# A two-helix minibinder against a DprA-like protein

A tryptophan stood out from a helix of the target, offering its broad indole ring beside a tyrosine and near a band of acidic side chains. The target was DprA-like DNA processing chain A from Actinomycetes, possibly a single domain of it, and the binder was a 67-residue miniprotein. All structures and outcomes here were computed predictions, with nothing measured.

Target sequence: MPNPIPAEAASPYRILVTGSRSWTDWVTVWTALEDAIEQAHAQGYARYVVVHGGAKGADELAAKFCEDQAGWYSDYGNQTLTEECHPADWGAPCRPTCRHGYKIRADRTQYCPTAGVYRNQAMVDLGADLCLAFQVGNSKGTADCIRRAEKAGIPVRRYQPLRAALPERTDHA

Starting binder: VRPFVPPRNDPNVTYEDIKEFMEEFHEMMKEIPKTLPGEEPPPAFMEVREEFRAELRELRRRLRERQ

Here is the predicted structure of the unmutated complex.
């Protein structure tokens, strides 16, 4: 029988997190991540990367999970939990293919409203073994990331919040 | 060392009850003595962790059914 590949040489299990900026239910986010990691560990993984967009809401809660829980994985065996953050470049000029043009924030700075779409595609293009989606209602950014993940063949698990989300903000600043 | 406190057997479970239960469990996990590389956690602790996760799933189910 062939020798197993040493754990330190194995590719990490990549978990893509997408979700609404209004998502506040950290219990659901952290439980979903713990479940995904446990399942990956049962498959022989020992290194895990949480990939997210650095936004408020679900992304921030996933980042906090990594910060709070990484020590447990390293202190309790040969496991490693890290995060990989991909913030959108809202200040970048609109690409020539943008149909909307730039918009003005309350503080009068300019931004490109599709920067999040570009970031979502970039994250999906880097590859993931699993996508966890924390969508509130019909959040367009989360729906966009889900669609791109599905097109790339990444399995998507969708979650419902256990408590009310924050109201949708009309202020983009 | 904080004692592991199981949730009340209360049909009116709230999100805050679940949040506190999860916070207490995560704090307990931080108090476990560190293992050397390649060592496994004590079996009794793994049993407690499995019980916590099962109870957490049940509490979430009860809350979701009331919504």
């Amino acid at each position: 029988m062939p020798n197993p590949i040493p754990a330190e040489a194995a590719s990490p299990y990549r978990i893509l997190v997408t979700g609404s900026r209004s998502w506040t239910d950290w219990v659901t986010v952290w439980t979903a991540l713990e479940d995904a990691i446990e399942q990956a560990h049962a498959q022989g993984y020992a290194r895990y990367v949480v990939v997210h967009g650095g936004a408020k809401g679900a992304d921030e809660l996933a980042a906090k999970f990594c910060e709070d829980q990484a020590g447990w994985y390293s202190d309790y065996g040969n496991q490693t939990l890290t995060e990989e953050c991909h913030p959108a470049d809202w200040g970048a000029p609109c690409r020539p293919t943008c149909r909307h043009g730039y918009k003005i924030r309350a503080d009068r700075t300019q931004y490109c409203p599709t920067a999040g779409v570009y970031r979502n595609q970039a994250m999906v293009d880097l590859g993931a073994d699993l996508c966890l989606a924390f969508q509130v209602g019909n959040s367009k950014g989360t729906a966009d990331c889900i669609r791109r993940a599905e097109k790339a063949g990444i399995p998507v698990r969708r979650y419902q919040p256990l408590r009310a989300a924050l109201p949708e903000r009309t202020d983009h600043a | 060392v904080r004692p592991f406190v199981p949730p009340r057997n209360d049909p009116n479970v709230t999100y805050e009850d679940i949040k506190e239960f999860m916070e207490e469990f995560h704090e307990m996990m931080k108090e476990i003595p560190k293992t050397l590389p390649g060592e496994e956690p004590p079996p009794a602790f793994m049993e407690v962790r499995e019980e916590f996760r099962a109870e957490l799933r049940e509490l979430r189910r009860r809350l979701r059914e009331r919504q």

That tryptophan was the target's Trp72. The binder's first helix ran from the target's Asp25 and Trp26 to Trp72 and Tyr76, while its second crossed Glu34, Asp35 and Glu38 toward Leu162. Each mutant was made from the working design, the best binder up to that point. Mutated residues are always the binder's, and the partners they touch are the target's.

## The acidic band and the aromatic rings

The first mutant changed glutamate 23 to serine and arginine 53 to valine. Glu23 had rested on Trp26, and Arg53 had formed salt bridges with Glu34, Asp35 and Glu38. This binder was predicted to underperform the starting design by a wide margin, and no reliable pose emerged. Removing a positive charge from the acidic band was a plausible cause, though neither mutation was isolated.

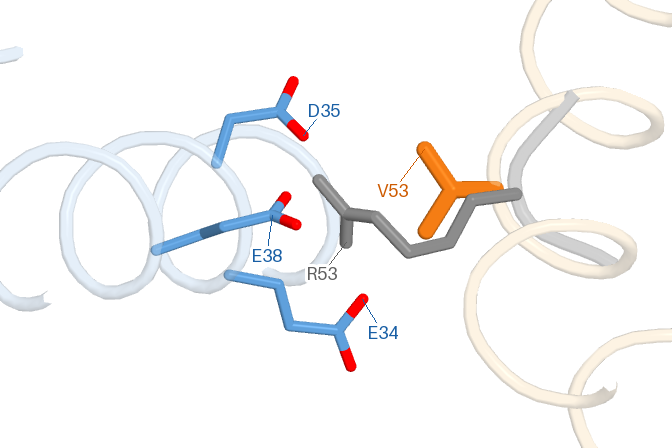
Arginine 53 to valine near the target's Glu34, Asp35 and Glu38, overlaid on the earlier pose, with the old side chain gray, the new one orange and target residues blue. In every panel, a dashed line is a polar contact in that particular model; the text goes by what most predictions agree on, which may be fewer bonds.

Next came lysine 30 to arginine, proline 37 to glycine and arginine 49 to leucine. Lys30 had paired with Asp68, loop residue Pro37 had grazed Asn78, and Arg49 had paired with Glu38 while lying against Trp72. The mutant was modelled as a much weaker binder and could not be placed with confidence. A lost charge or a looser loop might have contributed.

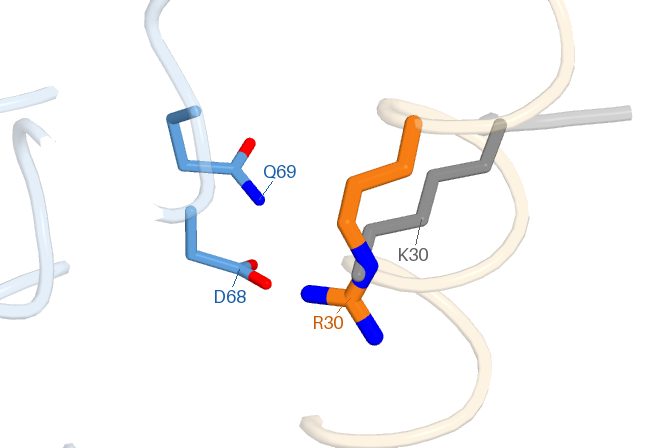
Lysine 30 to arginine, overlaid on the earlier pose beside the target's Asp68 and Gln69.

Proline 33 to arginine replaced a first-helix residue that only brushed Tyr76. Judged against the working design, it conferred no real change in predicted binding. Arg33 lay against Gly71, Trp72 and Tyr76 and formed a salt bridge with Asp75, but the binder's Lys34 and Thr35 let go of Asp75. Gains and losses may have cancelled.

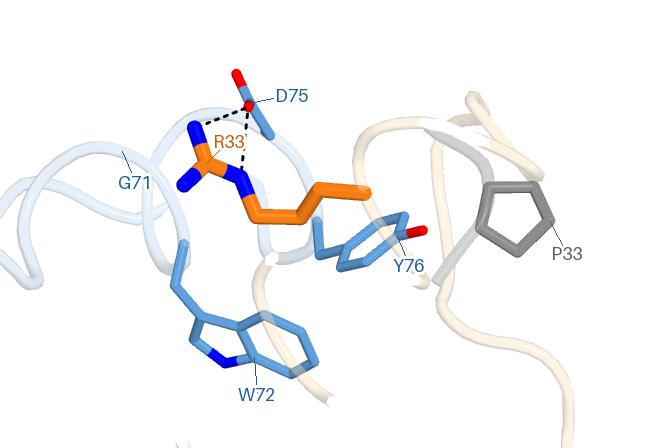
Proline 33 to arginine by the target's Gly71, Trp72, Asp75 and Tyr76, with the old binder overlaid on the new pose.

Glutamate 23 to methionine altered a neighbor of the target's Trp26. The mutant roughly matched the working design in computed binding. Met23 found no steady partner, suggesting that the original contact mattered little.

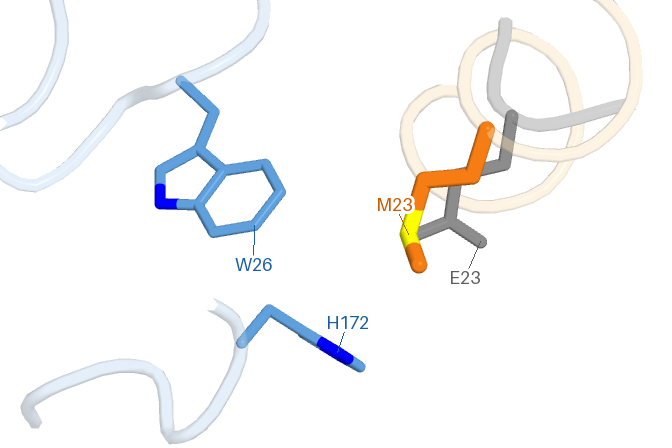
Glutamate 23 to methionine, with the target's Trp26 and His172.

## Along Val27, Thr31 and Leu162

Lysine 19 to methionine, leucine 56 to proline and arginine 60 to isoleucine came together. Lys19 had touched Trp26, Leu56 had touched Thr31, and Arg60 had lain across Thr31 and Leu162. The mutant was predicted to be far weaker, with no dependable pose. Proline cannot donate a backbone hydrogen bond, so a disrupted second helix was one likely explanation.

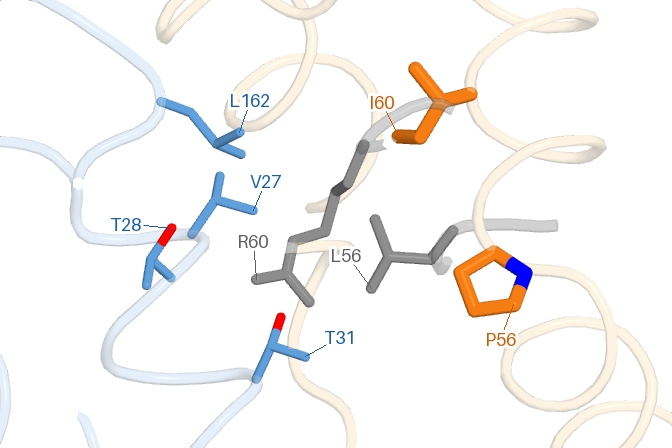
Arginine 60 to isoleucine and leucine 56 to proline, overlaid on the earlier pose near the target's Val27, Thr28, Thr31 and Leu162.

Another mutant combined tyrosine 15 to leucine, glutamate 23 to valine and proline 41 to leucine. Tyr15 had hydrogen-bonded to Asp25 and the Trp26 backbone while nestling among Val27, Leu162 and Arg163. Glu23 had touched Trp26, and Pro41 had touched Tyr76. The mutations greatly diminished predicted binding and left the pose uncertain. Leucine lacks tyrosine's ring and hydroxyl, which made position 15 a suspect, although an unproven one.

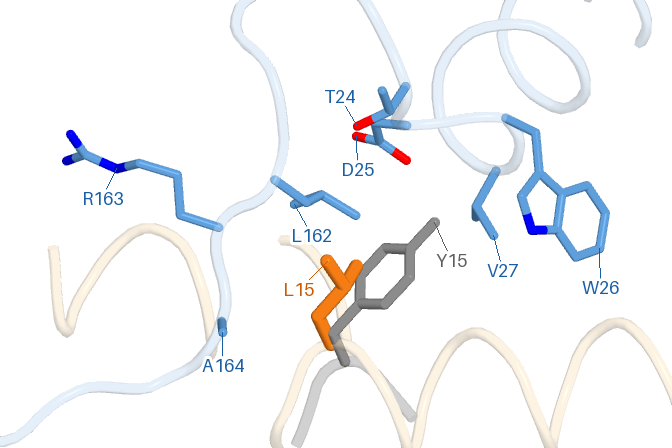
Tyrosine 15 to leucine among the target's Asp25, Trp26, Val27, Leu162 and Arg163.

Isoleucine 32 to serine and arginine 57 to tyrosine replaced residues that had, respectively, leaned on Tyr76 and paired with Asp35. This binder fell far short of the working design in modelled binding, and no convincing complex formed. Losing the hydrophobic contact, the salt bridge or both could have accounted for it.

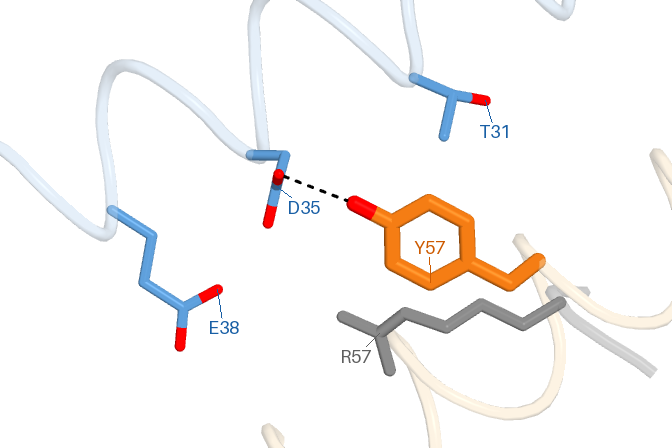
Arginine 57 to tyrosine near the target's Thr31, Asp35 and Glu38.

Leucine 56 to isoleucine reshaped a second-helix side chain that sat against Thr31. The mutant was the stronger binder in the prediction and became the working design. Ile56 itself scarcely reached Thr31, but the binder's Arg60 settled onto Val27 and Thr28, and its Pro33 backbone bonded to Tyr76. Backbone bonds from the binder's Thr35 and Gly38 were lost. The benefit probably came from a small shift in how the helices sat.

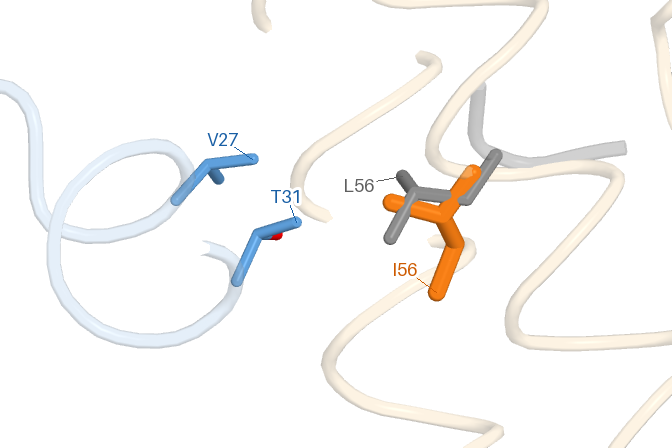
Leucine 56 to isoleucine beside the target's Val27 and Thr31.

Methionine 29 to arginine, arginine 53 to methionine and arginine 64 to methionine followed. Met29 had touched Trp72, Arg53 had bridged the acidic band, and Arg64 had touched Leu162. Together they sharply reduced computed binding. Arg29 paired with Glu34, bonded to Gln69 and stayed on Trp72, and Met64 still met Leu162, but Met53 merely rested on Thr31 and Glu34. As in the first mutant, the loss of Arg53's salt bridges was a plausible cause.

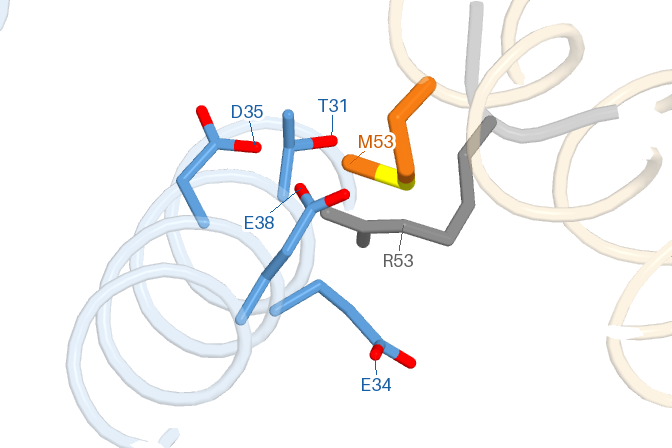
Arginine 53 to methionine facing the target's Thr31, Glu34, Asp35 and Glu38.

The next mutant carried lysine 19 to glutamate, methionine 29 to glutamine and arginine 60 to glutamine. Lys19 had lain on Trp26 and Met29 on Trp72, while Arg60 had bonded to Thr28 and touched Val27, Thr31 and Leu162. It was predicted to outperform the working design, and all three mutations were carried forward. Glu19 and Gln29 stayed on their tryptophans and added hydrogen bonds to Trp26 and Gln69, respectively. Gln60 kept most of its packing, and the binder's Arg64 took over the bond to Thr28. Adding polar bonds while preserving ring contacts may have helped, though the credit was shared.

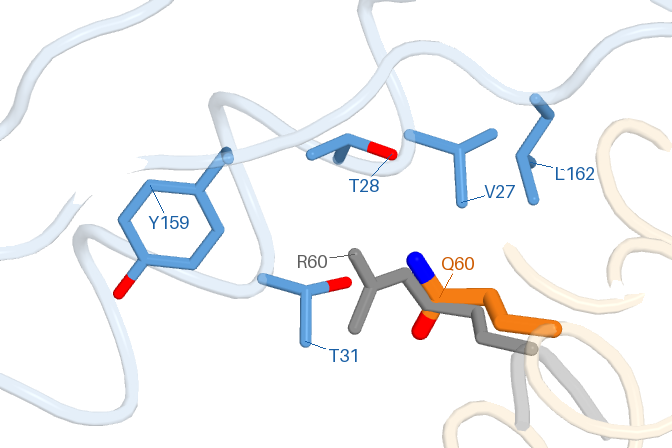
Arginine 60 to glutamine among the target's Val27, Thr28, Thr31, Tyr159 and Leu162.

## Around Trp72, Tyr76 and Gln69

Arginine 49 to tyrosine changed a second-helix residue that now touched only Trp72. The mutant was computed to be neither stronger nor weaker, and the arginine stayed. Tyr49 just skimmed Glu34. The binder's Glu39 gained a backbone bond to Gly77, while several polar contacts lapsed, including its His26 bond to Glu34. Arg49 seemed dispensable in this design.

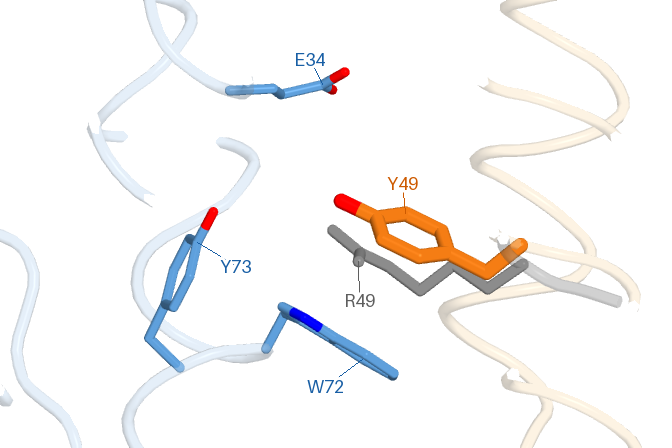
Arginine 49 to tyrosine near the target's Glu34, Trp72 and Tyr73.

Threonine 35 to phenylalanine replaced a residue at the end of the first helix that had bonded to the Asp75 backbone and touched Tyr76. It left predicted binding essentially unchanged and was not kept. Phe35 made no lasting contact, while the binder's Met22 gained contact with Trp30 and Thr31. The threonine's bonds apparently contributed little or were offset.

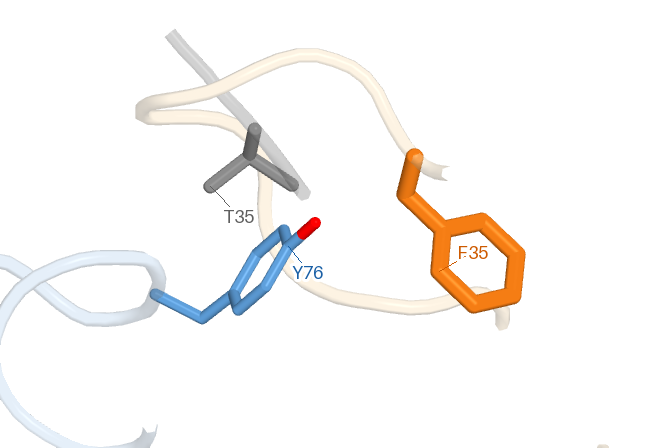
Threonine 35 to phenylalanine by the target's Tyr76, with the old binder overlaid on the new pose.

Methionine 22 to alanine was paired with proline 33 to valine. Met22 had touched Trp26 and Val27, and the Pro33 backbone had bonded to Tyr76. This binder surpassed the working design in modelled binding and replaced it. Ala22 kept both partners, and Val33 fitted against Gly71, Trp72, Asp75 and Tyr76. The binder's His26 gained packing and a backbone bond with Gln69, and its Lys30 closed onto Asp68. Less bulk at 22 and a compact hydrophobic group at 33 may together have seated the helix more snugly.

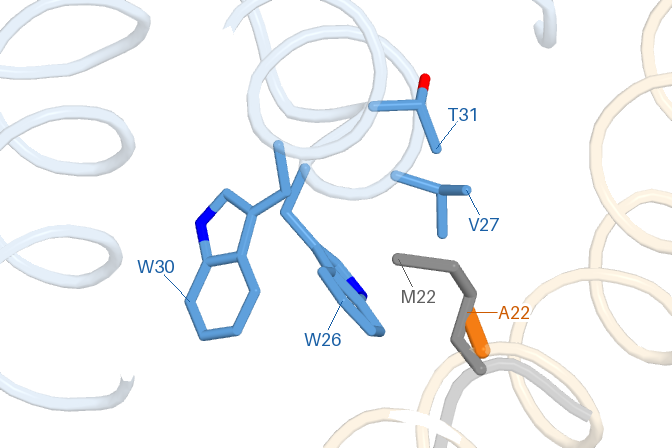
Methionine 22 to alanine beside the target's Trp26, Val27, Trp30 and Thr31.

Isoleucine 32 to valine and valine 33 to arginine altered adjacent residues, the first touching Trp72 and the second the patch from Gly71 to Tyr76. The mutant was predicted to be the weaker binder. Val32 lost steady contact. Arg33 paired with Asp75 and bonded to the Gly71 backbone, but the binder's His26 left Gln69 and its Lys30 no longer packed against Asp68. The new salt bridge apparently did not repay those losses.

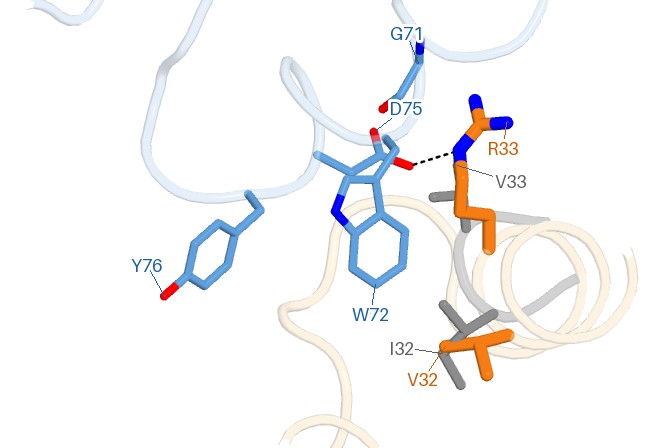
Valine 33 to arginine and isoleucine 32 to valine by the target's Gly71, Trp72, Asp75 and Tyr76.

Valine 33 to arginine was then combined with isoleucine 18 to leucine and histidine 26 to tyrosine. Ile18 had grazed Val27, and His26 had touched Trp30 and bonded to Glu34 and Gln69. The set made no clear difference to computed binding and was not adopted. Leu18 rested on Val27, Arg33 again paired with Asp75, and Tyr26 kept the Glu34 bond while spanning Trp26, Trp30 and Gln69. The larger ring or the leucine may have offset a cost at 33.

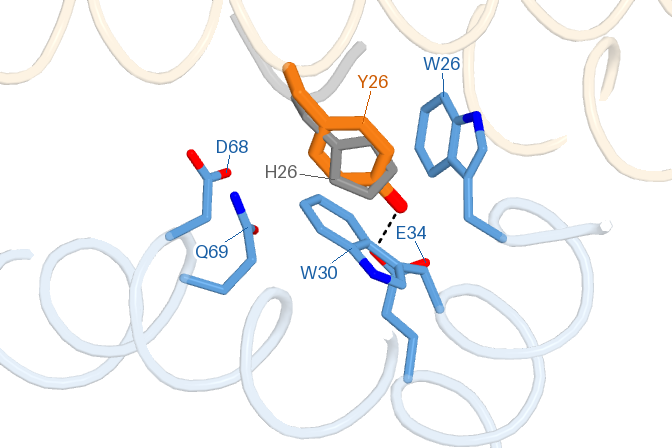
Histidine 26 to tyrosine among the target's Trp26, Trp30, Glu34, Asp68 and Gln69.

Histidine 26 to tyrosine also appeared with glutamate 23 to alanine, which shortened a residue lying on Trp26. This binder was predicted to perform about as well as the working design, which was retained. Ala23 still touched Trp26, and Tyr26 preserved the bonds to Glu34 and Gln69. Either ring seemed able to serve here, although the binder's Glu27 came close to the like-charged Asp68 and might have masked a gain.

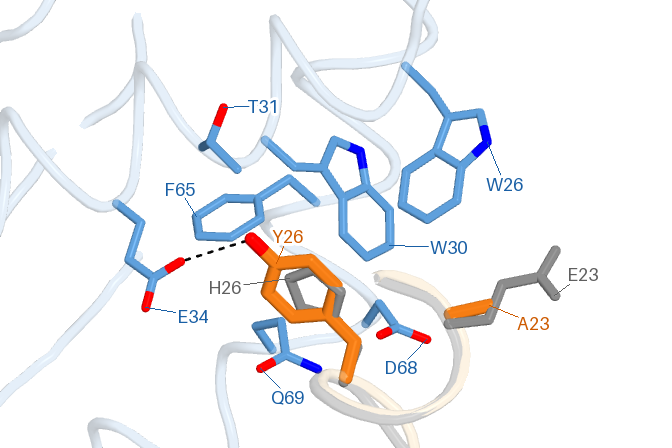
Histidine 26 to tyrosine and glutamate 23 to alanine near the target's Trp26, Trp30, Glu34 and Gln69.

Valine 33 to arginine was next made alone, again replacing the valine that lay against Trp72 and Tyr76. The mutant was modelled as a far weaker binder. Arg33 paired with Asp75, but the binder's His26 lost Gln69 and its Tyr15 lost a bond to the Val27 backbone. The long side chain may have displaced the helix. That would fit its being tolerated in place of proline, or alongside Tyr26, where Gln69 packing survived. The contacts did not explain why the drop was greater than with Val32.

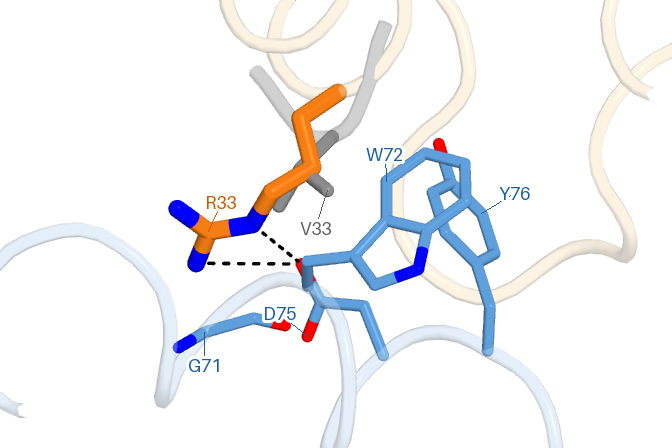
Valine 33 to arginine against the target's Gly71, Trp72, Asp75 and Tyr76.

Valine 33 to leucine lengthened the same side chain without adding charge. It diminished predicted binding relative to the working design. Leu33 touched the same residues as valine, yet the binder's His26 again left Gln69 and its Lys30 stopped packing against Asp68. Extra length, even without charge, seemed enough to unseat the middle of the helix.

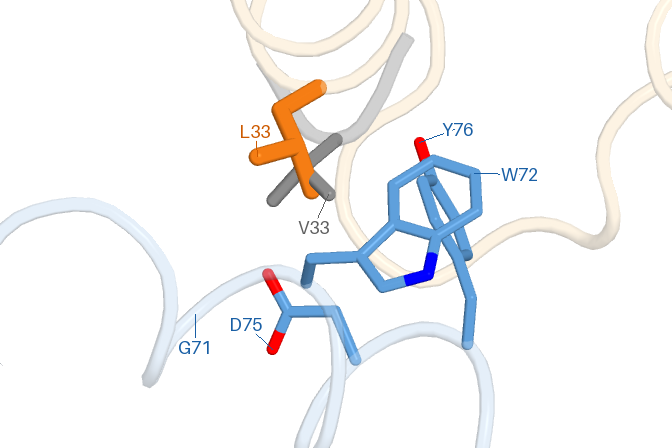
Valine 33 to leucine against the target's Gly71, Trp72, Asp75 and Tyr76.

## The whole interface

The best design carried lysine 19 to glutamate, methionine 22 to alanine, methionine 29 to glutamine, proline 33 to valine, leucine 56 to isoleucine and arginine 60 to glutamine. It was predicted to bind far better than the starting design, with a confidently modelled interface in which the binder's Glu19 also paired with Arg163.

Final binder: VRPFVPPRNDPNVTYEDIEEFAEEFHEMQKEIVKTLPGEEPPPAFMEVREEFRAEIRELQRRLRERQ

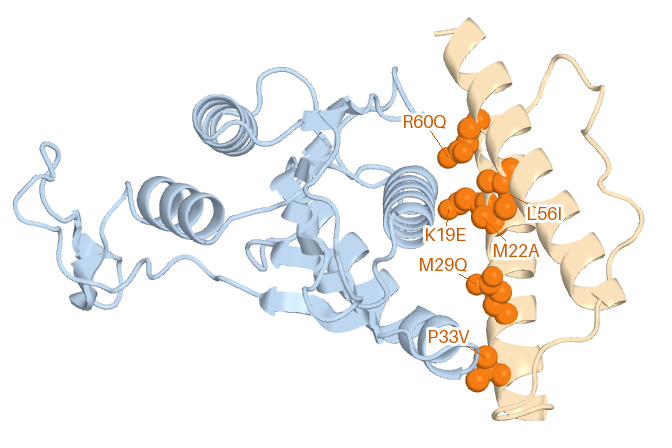
The final complex, with the target pale blue, the binder pale orange and the side chains that differ from the start as orange spheres.

On the binder's first helix, the predictions favored Tyr15 bonding to the target's Asp25, a small residue at 22, and histidine or tyrosine at 26 reaching the target's Trp30, Glu34 and Gln69. Glu19 and Gln29 suited the target's tryptophans by combining packing with hydrogen bonds, and a compact valine at 33 suited Trp72 and Tyr76. On the second helix, they favored arginines at 53 and 57 facing the target's acidic band, isoleucine at 56, and glutamine at 60 against Thr31 and Leu162. Apart from those for 33 and 56, these preferences rested on grouped mutations.

Binder positions 23, 35 and 49 tolerated the single substitutions tried. The predictions argued against lengthening Val33 on its own, even to gain a salt bridge. With less certainty, they also argued against removing Tyr15, neutralizing Arg53 or Arg57, and putting proline in the second helix.